Engineer: A tyrosine stands out on one helix of the target, a cephalosporin hydroxylase from the Terrabacteria group, at a site shared with a methionine-bearing loop and a run of glutamates.

The target sequence is: MPSDALKKTIIEQFQRLYYYSSQQTWRETYYRGCHVYKSPTDLWIYQEIVNEVGPSLIIESGTNRGGSAYFLADLCETIGKGKVVTIDVEEFPDRPIHDRIKYLVGRSVDSEVIREVEKLLPLDGGPVMVILDSDHSAENVAAELEVYSNIVTPNSYLIVEDTNICGNPVMPNLVSGPMEAVAAFLSVTSDFVIDKSREKFMLTFNPSGYLRKCSLS

The starting design, an 89-residue minibinder, is: GKSKEEQIKELEEKMNKELGEAQKEYKENHLLKYKEKKKDWKSSPEGKKDPKLLAKLQAEHEKNEKESGKKQADIYEKYLELKFEVESQ

Modelled complex:
């Protein structure tokens, strides 16, 4: 086994190579022909989480062209339960149609959007999972964490995408982004822990971004 | 002379500077302008919100983003080759 320092170097170098080779990698990642713009290793982690949690509702900010919502909706179909609500300020007419997807247009932190999301919460208290993948400024992510952390159910996940930017390890000249927002959030709450086991494939766009909500016992 | 470790560090610093300049150029010349034009389109009266204009803005944005990504990939590849040459000596 290589040393811990050598492993870290190999992982960092591959993550940077993968990210900057975007024209061959994450910009060319598809699910059933729809662009996803995520790492395939993170998509596989999503399917493991969905299978383990069995969410009644998955909330996603950052719909883009809908590829990840399509992927998540098919996962819900496979486990036989759950719906996806996906939120974006942009509209695209060519987003996939799926019975388990509801598209909302607006800012994820606007009261109008929040009220629509609240109408979709499972009445029986079933599990709710959240994915934050919209504006990657630390300010926006912090606002989303404040709103949606209360909606995530115990033993489910709040996933913060693109924690790898702002020097973690890519785009080191950006100042403050999702990783910094996560760190600030965790400094003032004990309701969530970072689940590092979800980084087991070594390639991830979400280092420290897989937050599990603690049980209430 | 400089050690291999010092040479690698200097190349990394130069790469990060070039990547930062490319990221700043994309933000200032394309991204902020796209966001402003999109905001103006959303503020248009309902009868004047032309969906073909929005599609054109989105296509132009996608083209500019792809070009910036290629420039950054070229910068990364350049410095990866230079670092490999240092390591090979």
């Amino acid at each position: 086994m290589p040393s811990d320092a050598l492993k870290k170097t190999i992982i960092e170098q591959f993550q940077r190579l993968y990210y900057y080779s975007s024209q061959q990698t994450w910009r060319e990642t598809y699910y059933r022909g729809c662009h996803v713009y995520k790492s395939p290793t993170d998509l596989w982690i999503y399917q493991e989480i969905v299978n383990e949690v069995g969410p009644s509702l998955i909330i996603e900010s950052g719909t883009n062209r809908g590829g990840s919502a399509y992927f998540l909706a098919d996962l819900c179909e496979t486990i036989g339960k759950g719906k996806v609500v996906t939120i974006d300020v942009e509209e695209f007419p060519d987003r996939p149609i799926h019975d388990r997807i509801k598209y909302l247009v607006g800012r994820s932190v606007d009261s109008e959007v929040i009220r629509e999301v609240e109408k979709l919460l499972p009445l029986d208290g079933g599990p709710v999972m959240v994915i934050l993948d919209s504006d990657h400024s630390a300010e926006n992510v912090a606002a989303e964490l404040e709103v949606y952390s209360n909606i995530v159910t115990p033993n489910s996940y709040l996933i913060v995408e693109d924690t790898n930017i702002c020097g973690n390890p890519v785009m080191p000249n950006l100042v403050s982004g999702p990783m910094e927002a996560v760190a600030a959030f965790l400094s003032v709450t004990s309701d969530f822990v970072i689940d590092k086991s979800r980084e087991k494939f070594m390639l991830t766009f979400n280092p420290s971004g897989y937050l599990r909500k603690c049980s209430l016992s | 002379g400089k050690s291999k470790e010092e040479q690698i560090k200097e190349l990394e610093e130069k790469m990060n500077k070039e990547l930062g300049e490319a990221q700043k150029e994309y933000k200032e010349n394309h991204l902020l302008k796209y966001k402003e034009k999109k905001k103006d389109w959303k503020s248009s009266p309902e009868g004047k919100k032309d969906p073909k204009l929005l599609a054109k803005l989105q296509a132009e944005h996608e083209k500019n983003e792809k070009e910036s990504g290629k420039k950054q990939a070229d910068i990364y590849e350049k410095y990866l080759e230079l670092k490999f040459e240092v390591e090979s000596q």

How do they meet?

Analyst: Every structure and outcome here is a prediction, and none rests on a binding measurement. Two binder helices lie across the site, with the binder's L19 and Y76 against that tyrosine, the target's Y20.

Engineer: Each candidate puts binder mutations into the working design, the best so far, and is compared with it. What does M15L/A73L do?

Analyst: It gives a predicted loss. Originally M15 and A73 only graze the target's R16 and Y20, respectively. The candidate has no reliable pose, so its contacts cannot explain the result.

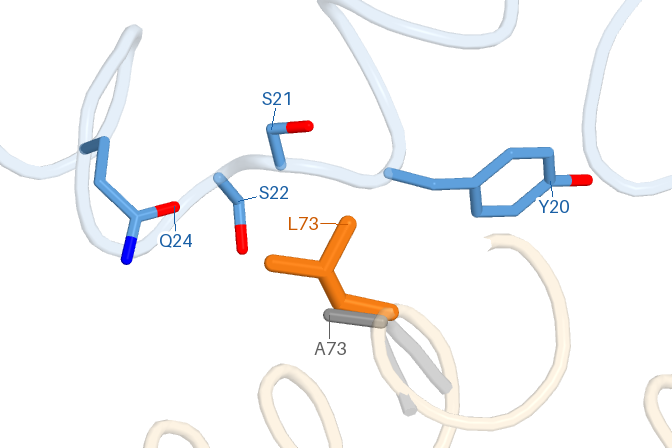
A73L near target Y20 and S21, overlaid on the earlier pose, with the old side chain gray, the new one orange and target residues blue. Here and below, any dashes link polar atoms that lie close in one sampled model; the text counts only contacts that most of the models share.

Engineer: And E13A/K38Y?

Analyst: That is a large predicted gain, and it becomes the working design. On helix 1, Y38 gives up lysine's salt bridge to the target's E90, but still rests against it and hydrogen-bonds to the backbone of E91. The binder's W41 and K42 also engage E91, while its Q58 loses a hydrogen bond to E90. Position 13 has no lasting contact either way, so the tyrosine is the likelier cause, though it is not isolated.

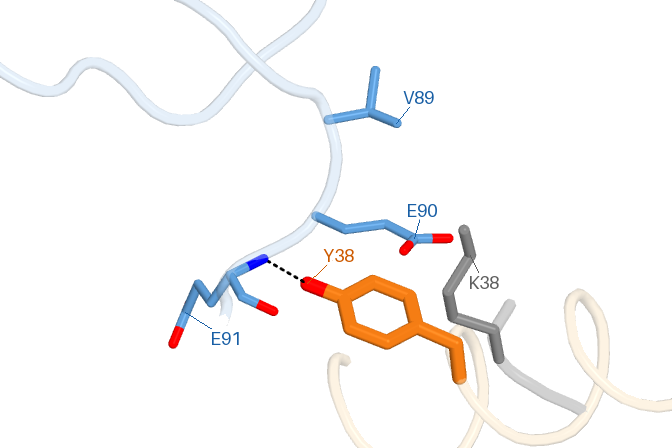
K38Y beside target V89, E90 and E91.

Engineer: What about Q23Y?

Analyst: It is predicted to be beneficial and is carried forward. The binder's glutamine on helix 1 lies against the target's M171, while tyrosine reaches L174 too. The ring probably covers more of this hydrophobic loop.

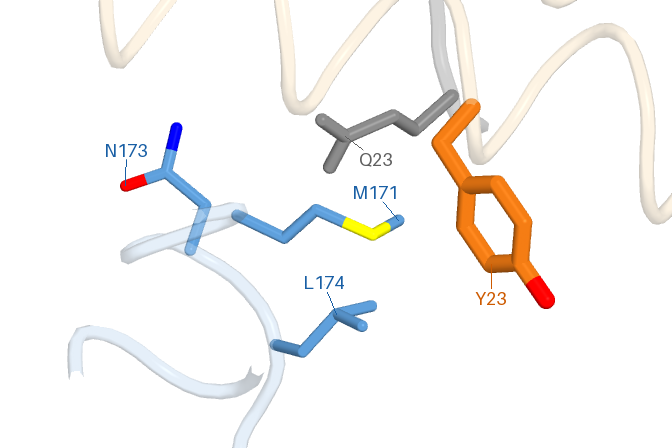
Q23Y with target M171, N173 and L174.

Engineer: How does K70E/A73V/Y76I/K83R fare?

Analyst: The predicted loss is large, and no dependable pose emerges. All these mutations lie on helix 2. Removing the Y76 ring from the target's R16, L17 and Y20 is a plausible cause, but the others may contribute.

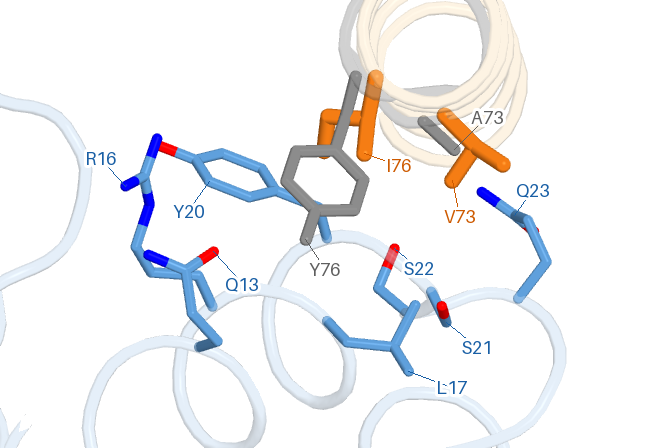
Y76I and A73V, overlaid on the earlier pose, near target R16, L17 and Y20.

Engineer: And N16V/G20Q/Y23N/K42Y?

Analyst: This set is predicted to be strongly deleterious. The binder's N23 only brushes the target's M171 and no longer reaches L174, and Y42 forfeits lysine's salt bridge to the target's E91. Either could matter. Contacts at binder positions 16 and 20 are essentially unchanged.

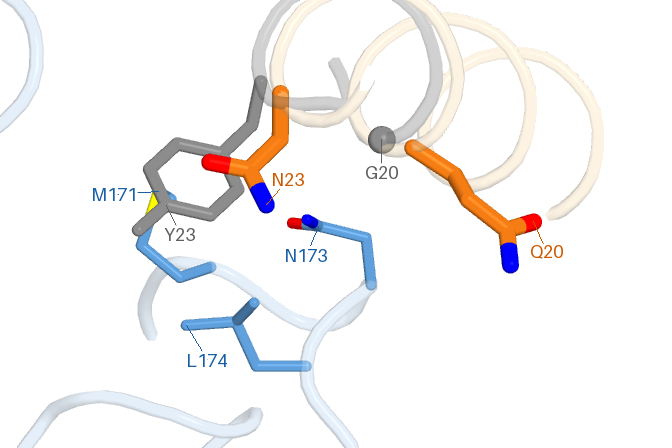
Y23N and G20Q beside target M171, N173 and L174.

Engineer: What comes of L19I/L32A/A55K/Q58H?

Analyst: A predicted gain, making this the working design. The binder's I19 keeps the target's Y20 and adds M171. On helix 2, K55 reaches further than alanine, lying along the target's P93 and pairing with D94. H58 stays against the target's F92 but drops a hydrogen bond to the E91 backbone, and position 32 remains away from the interface. This candidate alone cannot apportion the credit.

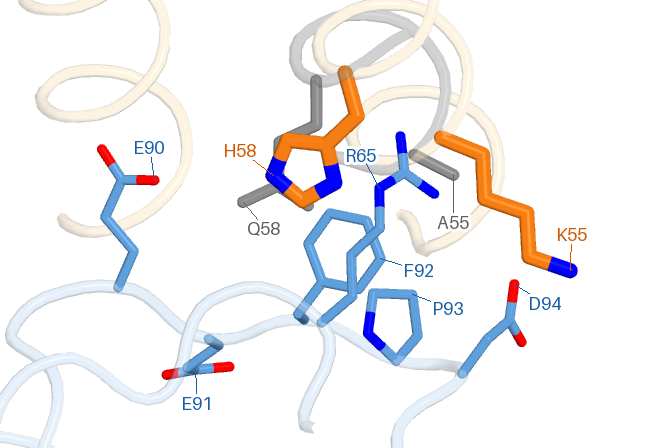
Q58H and A55K with target F92, P93 and D94.

Engineer: What about L80I/K83M?

Analyst: The pair is predicted to be deleterious. These helix 2 positions lose their faint contacts with the target's L17 and Q13, which hardly explains the outcome.

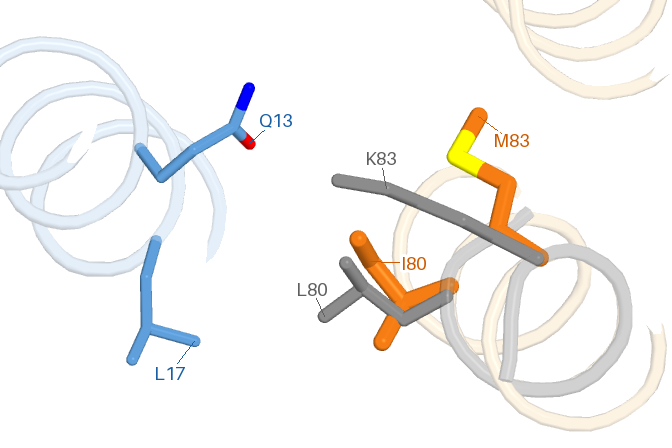
L80I and K83M near target Q13 and L17.

Engineer: And I19M/H58T/Y76F/Y79I?

Analyst: Together they bring a predicted loss. The binder's M19 keeps the target's Y20 but misses M171, and its E65 lies less closely against the target's R27. F76 retains tyrosine's neighbors, T58 touches the target's F92 and P93, and I79 loses a marginal contact. The gap at M171 may contribute, but no mutation is isolated.

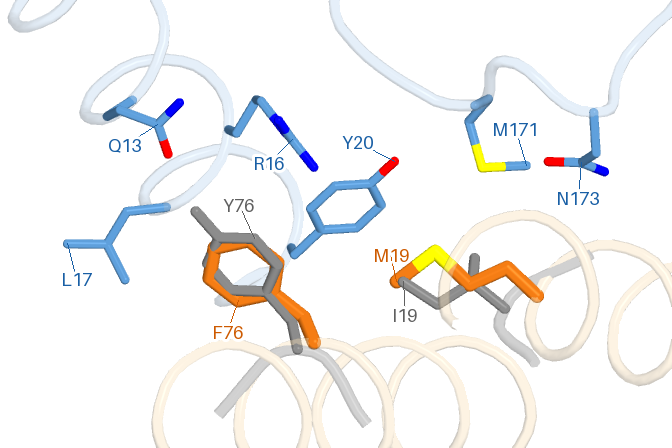
Y76F and I19M with target R16, L17, Y20 and M171.

Engineer: How does K55W/A73Y compare?

Analyst: It is predicted to be neutral, so the working design stays. W55 keeps the target's P93 but loses the D94 salt bridge, while Y73 settles against the target's Y20 and S21. The binder's H58 and Y76 also gain hydrogen bonds to the target backbone. The changes may offset each other, or each may matter little.

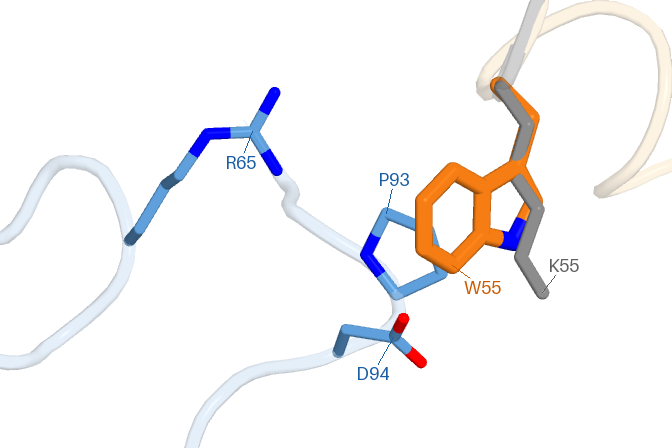
K55W beside target P93 and D94.

Engineer: And K48R?

Analyst: No change is predicted, and it is not kept. Arginine in the binder's loop forms a salt bridge with the target's E91, where lysine has no lasting contact. An exposed, flexible ion pair may earn little, since water solvates both charges well.

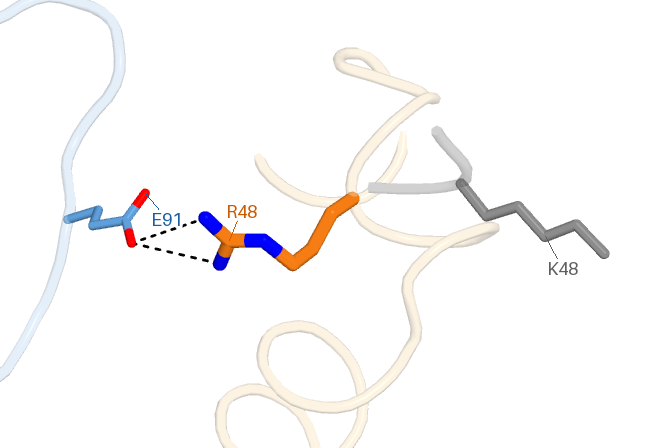
K48R near target E91, with the old binder overlaid on the new pose.

Engineer: What does E12D/Y34N/L54V/L80F do?

Analyst: It produces a large predicted loss. D12 loses glutamate's salt bridge to the target's R16, N34 loses tyrosine's hydrogen bond and packing with E90, and V54 no longer rests on P93. These shorter side chains seem to fall short of their target partners, though their shares are unknown. F80 makes no stable contact.

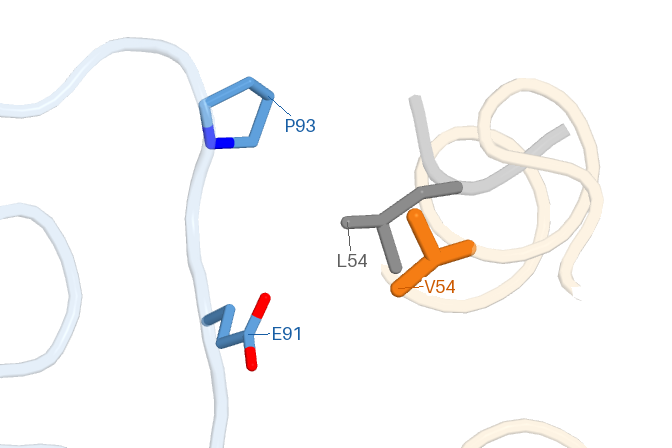
L54V near target E91 and P93.

Engineer: What about Y23L?

Analyst: Leucine there is predicted to be deleterious. It still touches the target's M171 and L174, so the partners alone do not explain it. A broad, flat ring may cover them better.

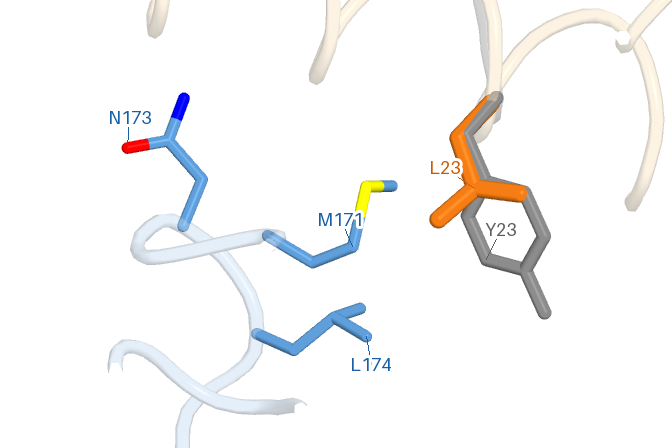
Y23L with target M171, N173 and L174.

Engineer: And Y23F?

Analyst: That mutation is predicted to be neutral, and tyrosine stays. Phenylalanine also covers the target's M171 and L174. With glutamine and leucine both faring worse than tyrosine, the ring appears to matter and the hydroxyl to be dispensable.

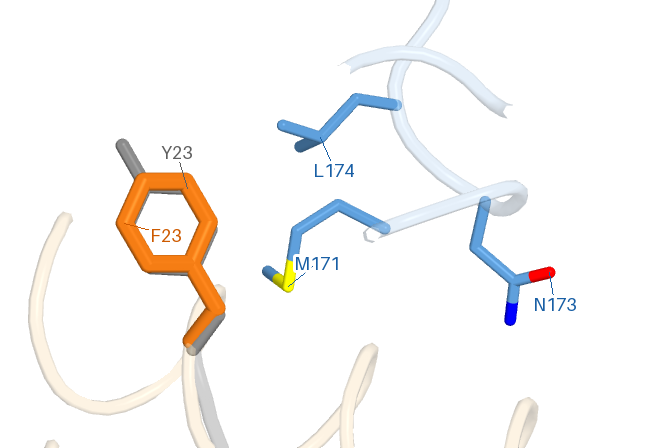
Y23F with target M171, N173 and L174.

Engineer: How does E65I fare?

Analyst: It comes out as a predicted loss. This helix 2 glutamate lies along the target's R27 and pairs with its charge, whereas isoleucine scarcely reaches it. The binder's K66 also loses its salt bridge to the target's E28, so E65 may steady a small charged network.

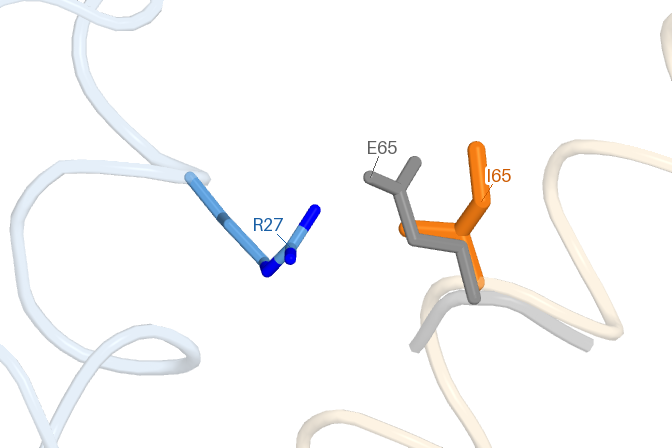
E65I beside target R27.

Engineer: What about I19L?

Analyst: The reversion is predicted to be deleterious. Leucine keeps the target's Y20 but loses M171, and the binder's E65 loosens against the target's R27, just as in the candidate carrying M19. Isoleucine's branching near the backbone probably fits better between Y20 and M171, which supports a role in the earlier gain.

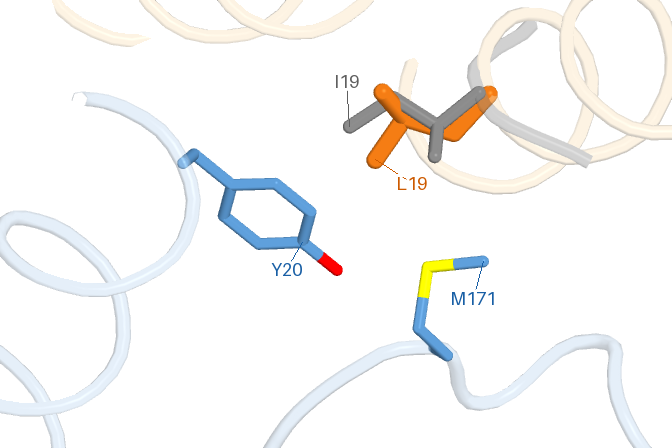
I19L with target Y20 and M171.

Engineer: And K55E?

Analyst: The charge reversal is predicted to be neutral and is not adopted. Glutamate gives up the contacts with both P93 and D94 on the target at no evident cost, suggesting that K55 contributes little despite its salt bridge.

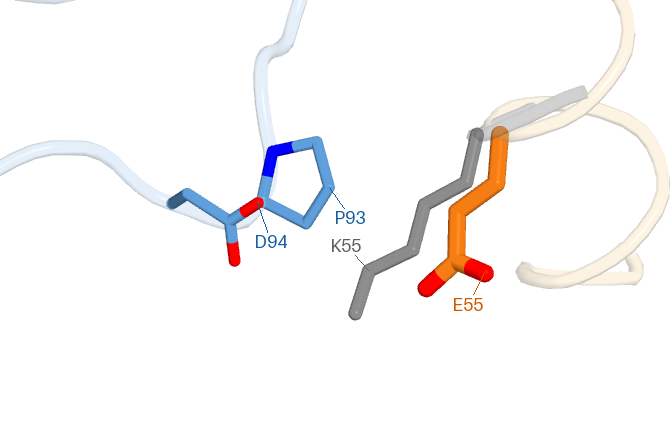
K55E near target P93 and D94.

Engineer: What comes of Y23F/E62A/Y76G/L80V?

Analyst: A large predicted loss, with no trustworthy pose. Y23F is neutral alone, so suspicion falls on the others. Alanine cannot form E62's salt bridge with the target's R65, and glycine removes the Y76 ring and may weaken helix 2. L80V alters only a marginal contact, but cannot be cleared.

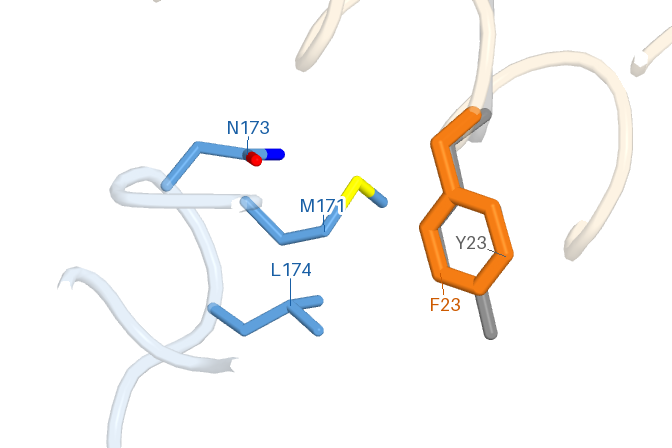
Y23F with target M171, N173 and L174.

Engineer: Which design is best overall?

Analyst: The one carrying E13A/L19I/Q23Y/L32A/K38Y/A55K/Q58H. It shows a large predicted gain over the start, with a confidently modelled interface.

Its sequence is: GKSKEEQIKELEAKMNKEIGEAYKEYKENHLAKYKEKYKDWKSSPEGKKDPKLLKKLHAEHEKNEKESGKKQADIYEKYLELKFEVESQ

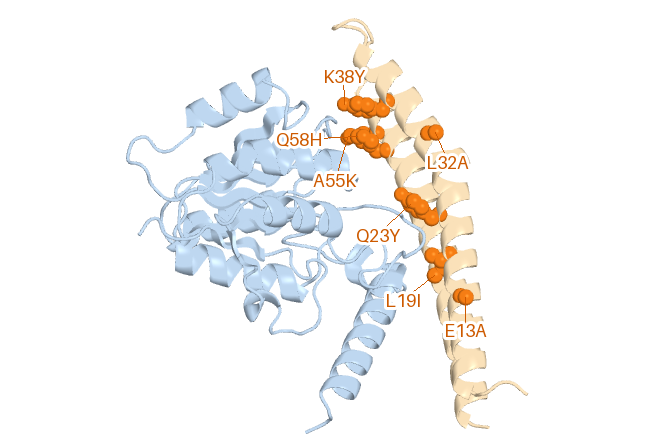
The final complex, with the target pale blue, the binder pale orange and side chains that differ from the start as orange spheres.

Engineer: What does this target want from a binder?

Analyst: The predictions favor close hydrophobic coverage of the target's Y20, M171 and L174, with isoleucine at binder position 19 and tyrosine or phenylalanine at 23. They also favor glutamate at binder position 65, facing the target's R27. Single mutations support each of these.

Evidence from combined mutations favors binder tyrosines at 34 and 38 against the target's E90 and E91, and an aromatic ring at 76 over its R16, L17 and Y20. It likewise supports keeping the binder's E12, K42, L54 and E62, opposite the target's R16, E91, P93 and R65, respectively.

The predictions argue against leucine at 19 or 23, replacing the charge at 65 with isoleucine, and shrinking several contacting side chains at once. Salt bridges from binder positions 48 and 55 bring no evident predicted benefit, so a new ion pair needs to be judged by where it sits.